Interviewer: How does a small protein grip a surface where aromatic rings, acidic side chains and bare backbone lie side by side, each calling for different chemistry? That is the problem at this site on an SRPBCC domain-containing protein from Bacteroidota.

The target sequence is: MKTRTLRQTASFTATPKEVYDLLMDSRKHGKLVGGKVTMSRKAGGKFNVFDGYCHGYNIQLVEGKKIVQAWHFAEDGWPEDHFSTCTFTFQKSATGTRLTFVQQGIPDHLVESLKGGWKQYYWEPMKLQLSRK

The starting minibinder, 78 residues long, is: RERDREVDVEVTWRVGGVRRTVRRRANAEGIEEDGERRYSRTARRVRIRVPRSDMRDFLPLIAFFRARGIEVWIEALD

Predicted starting complex, target first:
Amino acid sequence: MKTRTLRQTASFTATPKEVYDLLMDSRKHGKLVGGKVTMSRKAGGKFNVFDGYCHGYNIQLVEGKKIVQAWHFAEDGWPEDHFSTCTFTFQKSATGTRLTFVQQGIPDHLVESLKGGWKQYYWEPMKLQLSRK
Amino acid sequence: RERDREVDVEVTWRVGGVRRTVRRRANAEGIEEDGERRYSRTARRVRIRVPRSDMRDFLPLIAFFRARGIEVWIEALD
């Protein structure tokens, strides 16, 4: 199966720890995307988004700095036993946090759809929520 | 995938501090009201309950309602 890598960046006025916690806390993450999230905070722990539309597990967790997770999306042409690898890196900036997101192993036909989905359900809502200090 | 598939959704709003909930028909492009697709003008929150197999097809309703200033939550039927 042919796969591609997606790379995106986004900036937030919140601290790296605040951005990290937004993604790693089940309740905060659920309010962010508008649906149920169960998220383990342990390496090897499982997670689920939108009642199984997305699921996977944590590969590496460095508090406030890095999240590496295996992600499966229930989309046509995504093999049941295939996972992409998502890496979130949080760096301090002069005004808050710069997030670098890399997703490796995306089935080739889904790259544009996932690019839009990350912006619409994650980066854009995160900017709104985190800018309301 | 049937993109025109409809499901029942619960729409909740407040009138004078009283919470009201009604059921409506919806697809990925909106809620049917009086034979037309549109959003409720008084809704403050929409809870969307869909069969689990349909979750992907109805995620666009989140963006639809958020663009209209409405709080939204989607979840699977058991």

Designer: All the structures and binding outcomes here are computed, not measured. The binder's second helix lies across target Phe50, Tyr53 and Tyr121, with arginines reaching acidic residues and backbone. Its fourth strand runs along the target loop from Gly34 to Lys36.

Interviewer: What happens with Met55Trp and Arg56Asn together, in the second helix?

Designer: The variant scores far below the starting design, which remains our template. Binder Met55 originally rests against target Phe50 and Asp51, while binder Arg56 lies on target Tyr53 and forms salt bridges with Glu75 and Asp76. The variant has no reliable bound structure. Added bulk or lost charge could be responsible.

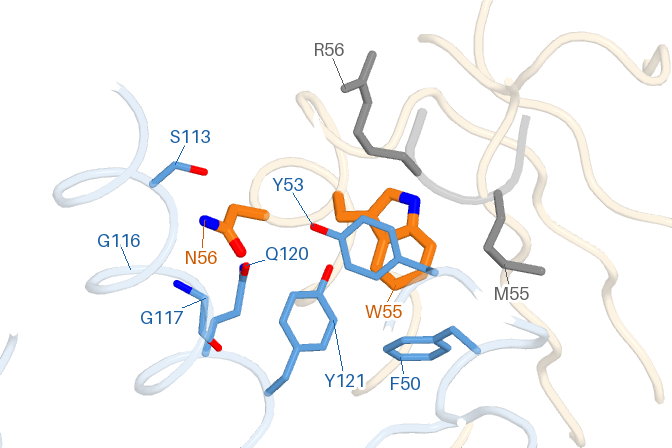
Met55Trp and Arg56Asn are overlaid on the earlier pose near target Phe50, Tyr53 and Tyr121, with old side chains gray, new ones orange and target residues blue. Each close-up shows one of several predicted models, with close polar atoms joined by dashes; the discussion ignores those that don't recur across predictions.

Interviewer: And Arg52Leu with Leu59Lys, in the same helix?

Designer: Predicted affinity is much lower. In the template, Arg52 hydrogen-bonds to the backbone of target Asp51, and binder Leu59 covers target Phe50 and Tyr53. The variant cannot be placed with confidence. Leucine's side chain cannot make that hydrogen bond, and lysine would bring charge onto aromatic rings, so either may contribute.

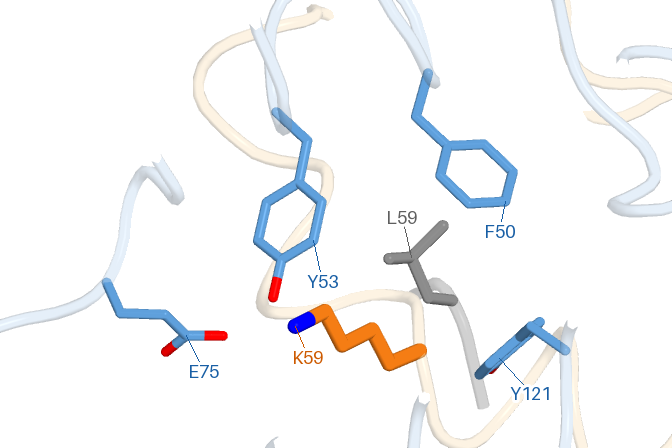
Leu59Lys is overlaid on the earlier pose beside target Phe50, Tyr53, Glu75 and Tyr121.

Interviewer: What about Arg56Leu alone?

Designer: It is a far poorer predicted binder, with no dependable pose. Leucine could in principle cover target Tyr53, but it cannot pair with target Glu75 and Asp76. That suggests this position needs positive charge as well as a greasy stem.

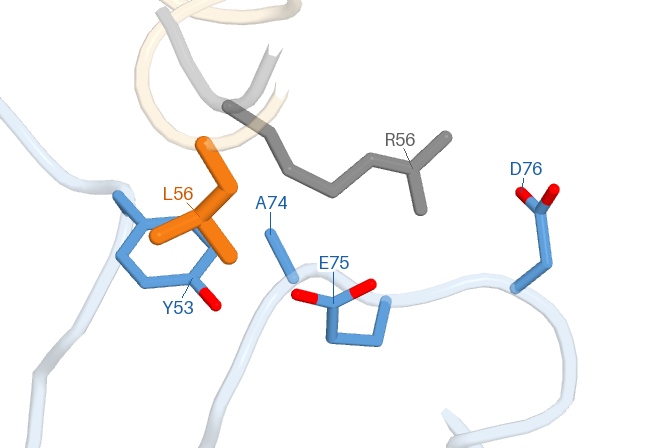
Arg56Leu is overlaid on the earlier pose by target Tyr53, Glu75 and Asp76.

Interviewer: How does Gly30Gln, in the binder's first helix, fare?

Designer: It scores above the template and takes its place. Neither residue keeps a steady contact with the target, though binder Ile62 now also meets target Gly34. Glutamine favors a helix more than flexible glycine does, so the gain may come from a steadier fold.

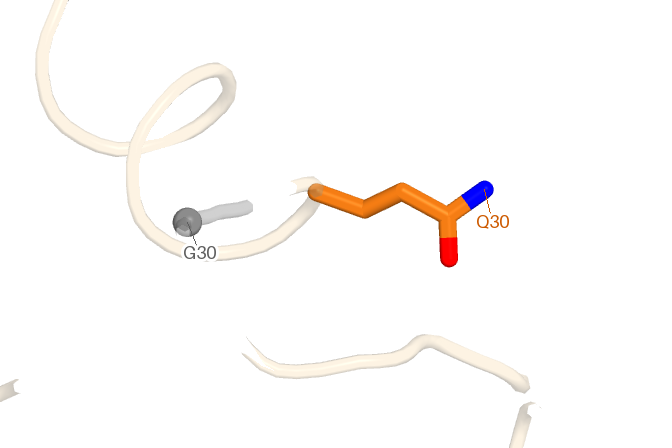
Gly30Gln is shown with the old binder overlaid on the new pose and no target residue close enough to draw.

Interviewer: What does Ile62Phe do in the second helix?

Designer: It is predicted to be very harmful. Binder Ile62 fits among target Gly34, Phe50 and Tyr121, and with phenylalanine no trustworthy complex emerges. Both are hydrophobic, so the likely problem is shape: a rigid ring may be too large for the space.

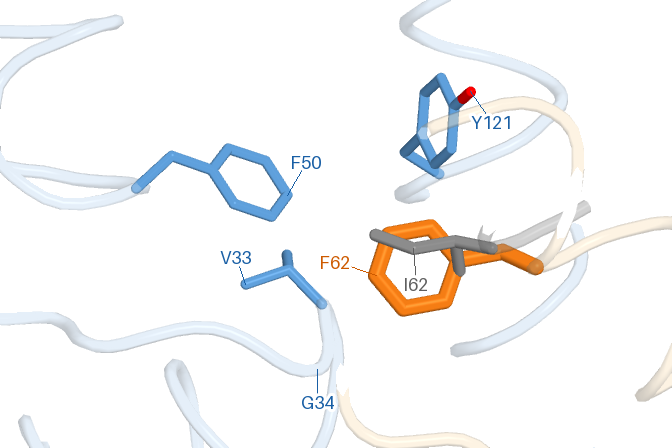
Ile62Phe is shown among target Val33, Gly34, Phe50 and Tyr121.

Interviewer: Suppose Arg52Lys and Arg66Glu come together, toward opposite ends of that helix.

Designer: That variant scores far below the template. Binder Arg52 currently makes both a salt bridge and a backbone hydrogen bond to target Asp51, and binder Arg66 bonds to the backbone of target Leu32. The new pose is uncertain. Lysine keeps the charge, whereas glutamate cannot donate a hydrogen bond to a carbonyl, making it the likelier culprit, though the pair doesn't isolate it.

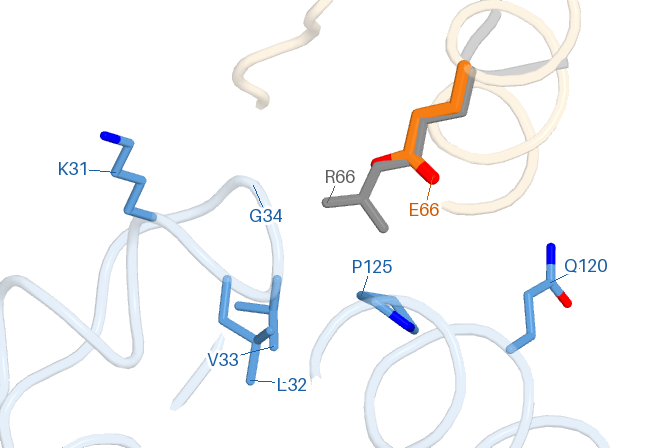
Arg66Glu is shown near target Lys31, Leu32, Gln120 and Pro125.

Interviewer: And Ala63Gly, also in that helix?

Designer: Predicted affinity is lower. The alanine's methyl group sits against target Gln120, which glycine only grazes. Losing that small contact, loosening the helix, or both could explain the drop.

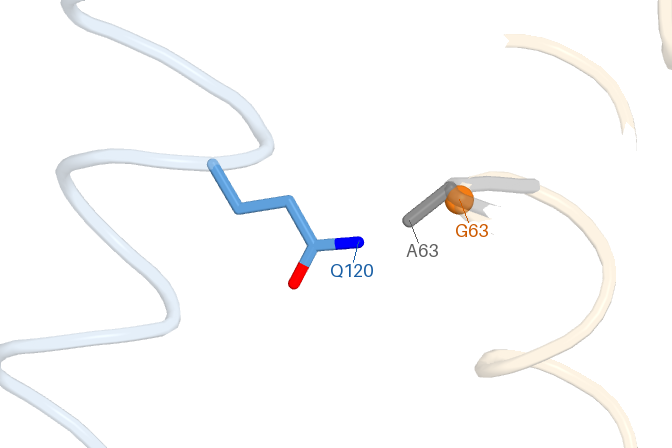
Ala63Gly is shown next to target Gln120.

Interviewer: On the fourth strand, what comes of Ala76Arg?

Designer: It makes a much poorer predicted binder. Binder Ala76 touches target Asp51 and hydrogen-bonds to it through its own backbone. Arginine still touches, but the bond is gone and no salt bridge replaces it. A small side chain probably lets the strand come close, which a complementary charge doesn't make up for.

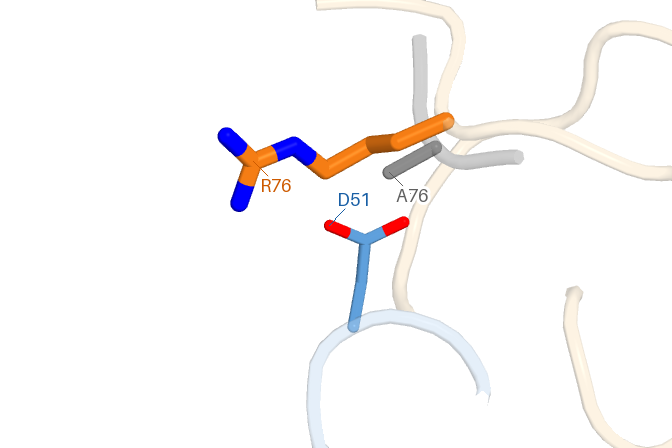
Ala76Arg is shown beside target Asp51.

Interviewer: What about Arg66Gly by itself?

Designer: The mutation is predicted to be very harmful. It removes the side chain that reaches the backbone of target Leu32, and the binder has no reliable placement. This points to a role for the arginine, although glycine may also weaken the helix.

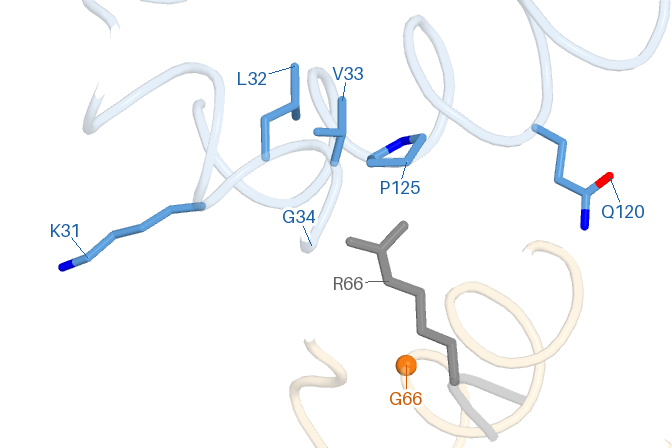
Arg66Gly is shown with target Lys31, Leu32, Val33 and Gly34.

Interviewer: How does Arg66Glu do when paired with Ile74Leu?

Designer: It scores far below the template. Binder Ile74, in the fourth strand, makes a backbone-to-backbone hydrogen bond with target Gly34, which leucine could in principle keep. Glutamate would forfeit the bond to target Leu32. With no convincing pose and both mutations present, I can't divide the blame.

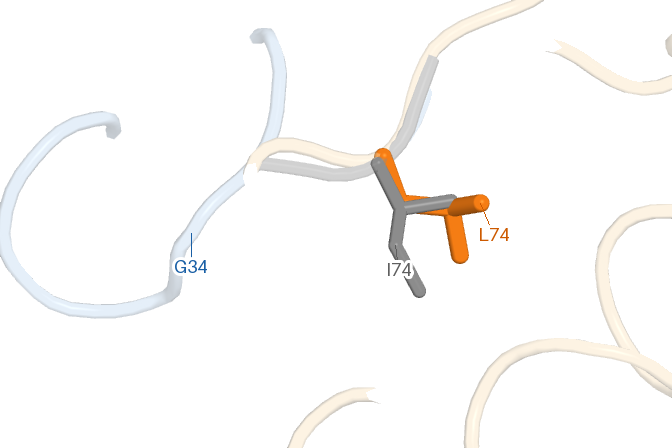
Ile74Leu is shown beside target Gly34.

Interviewer: And Ala63Glu?

Designer: That is predicted to be harmless, scoring about level, and the template keeps alanine. Glutamate also leans on target Gln120, while binder Ile62 loses its contact with target Gly34. There seems to be room here for a longer, charged side chain, but no net reward.

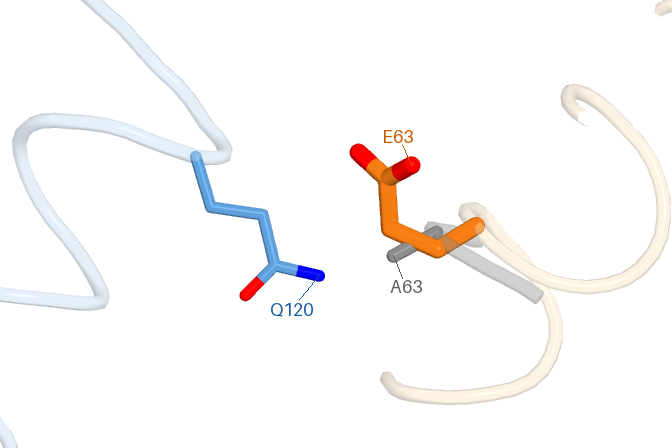
Ala63Glu is shown with target Gln120.

Interviewer: What happens with Arg66Lys?

Designer: It is a poorer predicted binder. Lysine gives up the hydrogen bond to target Leu32 and only brushes target Pro125 and Leu128, and binder Ile62 comes away from target Gly34. Charge alone appears insufficient. Arginine's longer reach and broad hydrogen-bonding tip probably suit this backbone better.

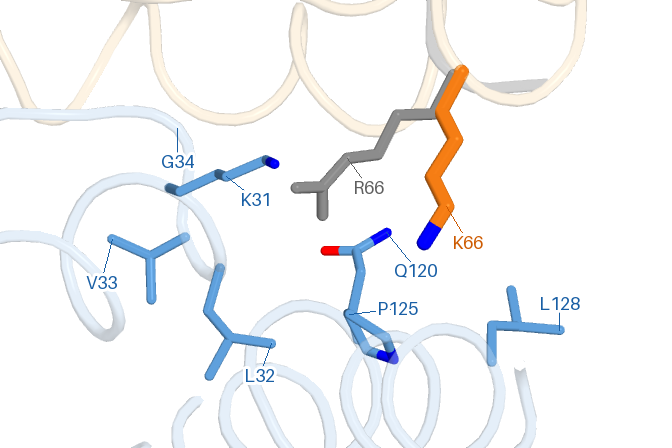
Arg66Lys is shown near target Leu32, Pro125 and Leu128.

Interviewer: What about Arg1Phe, in the loop at the binder's amino terminus?

Designer: It scores below the template. The arginine makes only glancing contact with target Asp76, and phenylalanine has no consistent contact. A loose attraction to the acidic patch may be lost, but the contacts explain little here.

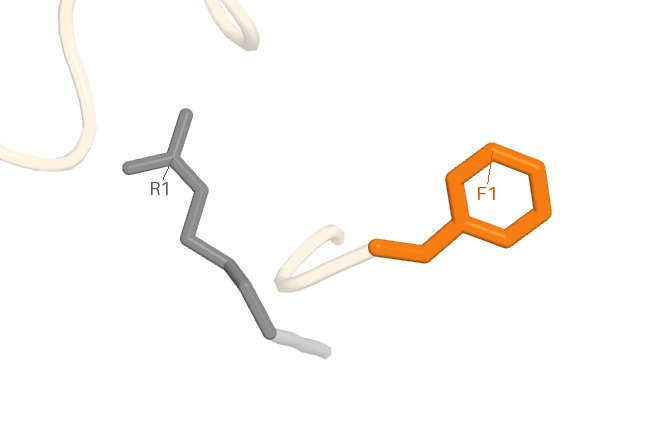
Arg1Phe is shown with the old binder overlaid on the new pose and no target residue within drawing range.

Interviewer: How do Asp54Ala in the second helix and Trp73Met in the fourth strand fare together?

Designer: Predicted affinity is higher, and both join Gln30 in the template. Binder position 54 has no steady target contact before or after. Binder Trp73 spans target Gly30, Gly34, Gly35 and Lys36, whereas methionine keeps only Gly34 and Gly35. Flexible methionine may fit the loop more easily, or alanine may steady the helix and remove a charge unsuited to an acidic site. Neither can take the credit alone.

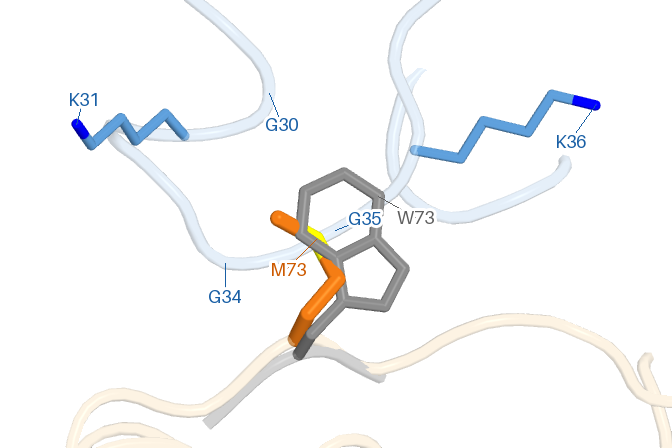
Trp73Met is shown against target Gly30, Gly34, Gly35 and Lys36.

Interviewer: And Ile74Gln, next along the strand?

Designer: The variant scores far below the new template. Its backbone still bonds to target Gly34 and now also to Lys36. However, binder Met55 loses target Phe50 and Asp51, and binder Met73 loses target Gly34. A polar side chain here seems to disturb the surrounding packing by more than an extra hydrogen bond repays.

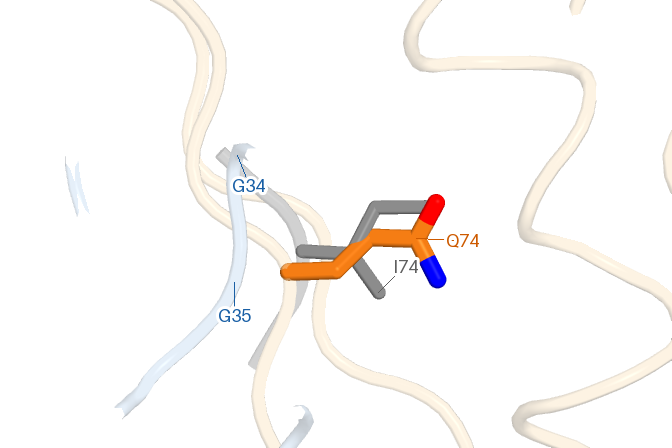
Ile74Gln is shown alongside target Gly34 and Gly35.

Interviewer: What does Ala63Pro do?

Designer: It is predicted to be helpful and enters the template. Proline keeps alanine's contact with target Gln120 and adds target Tyr121. It often disrupts helices, but here its ring may supply useful nonpolar surface. That would fit glycine, which offers less and scores lower, and glutamate, which is larger but gains no contact with that tyrosine and scores about the same.

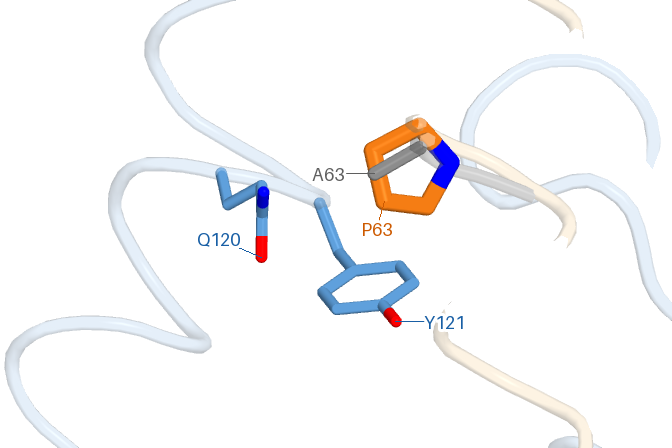
Ala63Pro is shown with target Gln120 and Tyr121.

Interviewer: Which design comes out best overall?

Designer: The one carrying Gly30Gln, Asp54Ala, Ala63Pro and Trp73Met. It is a far better predicted binder than the start, and its interface is modelled with confidence.

Its sequence is: RERDREVDVEVTWRVGGVRRTVRRRANAEQIEEDGERRYSRTARRVRIRVPRSAMRDFLPLIPFFRARGIEVMIEALD

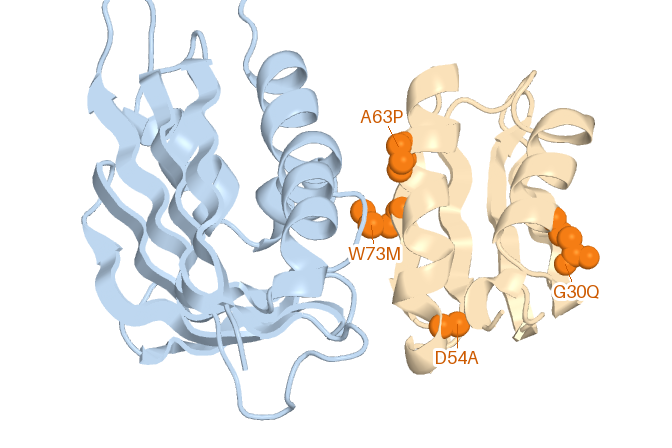
The final complex has the target in pale blue and the binder in pale orange, with side chains that differ from the start as orange spheres.

Interviewer: So what does this target want from a binder?

Designer: The predictions favor a nonpolar, non-aromatic helix face, with binder Met55, Leu59 and Ile62 over the target patch of Phe50, Tyr53 and Tyr121, and a compact Pro63 beside them. Around that face they favor arginines: binder Arg52 at target Asp51, Arg56 at target Glu75 and Asp76, and Arg66 at the backbone of target Lys31 and Leu32. The case for binder positions 52, 55 and 59 is less direct, since they change only in paired mutations.

Along the binder's strand, they favor hydrophobic Ile74 and small Ala76, whose backbones bond to target Gly34 and Asp51 respectively. Binder Met73 suits the glycine-rich target loop, at least in company with Ala54, and helix-friendly residues away from the interface may help too.

They disfavor replacing binder Arg56 or Arg66, even with lysine at 66, and placing phenylalanine at 1 or 62, glycine at 63, glutamine at 74 or arginine at 76.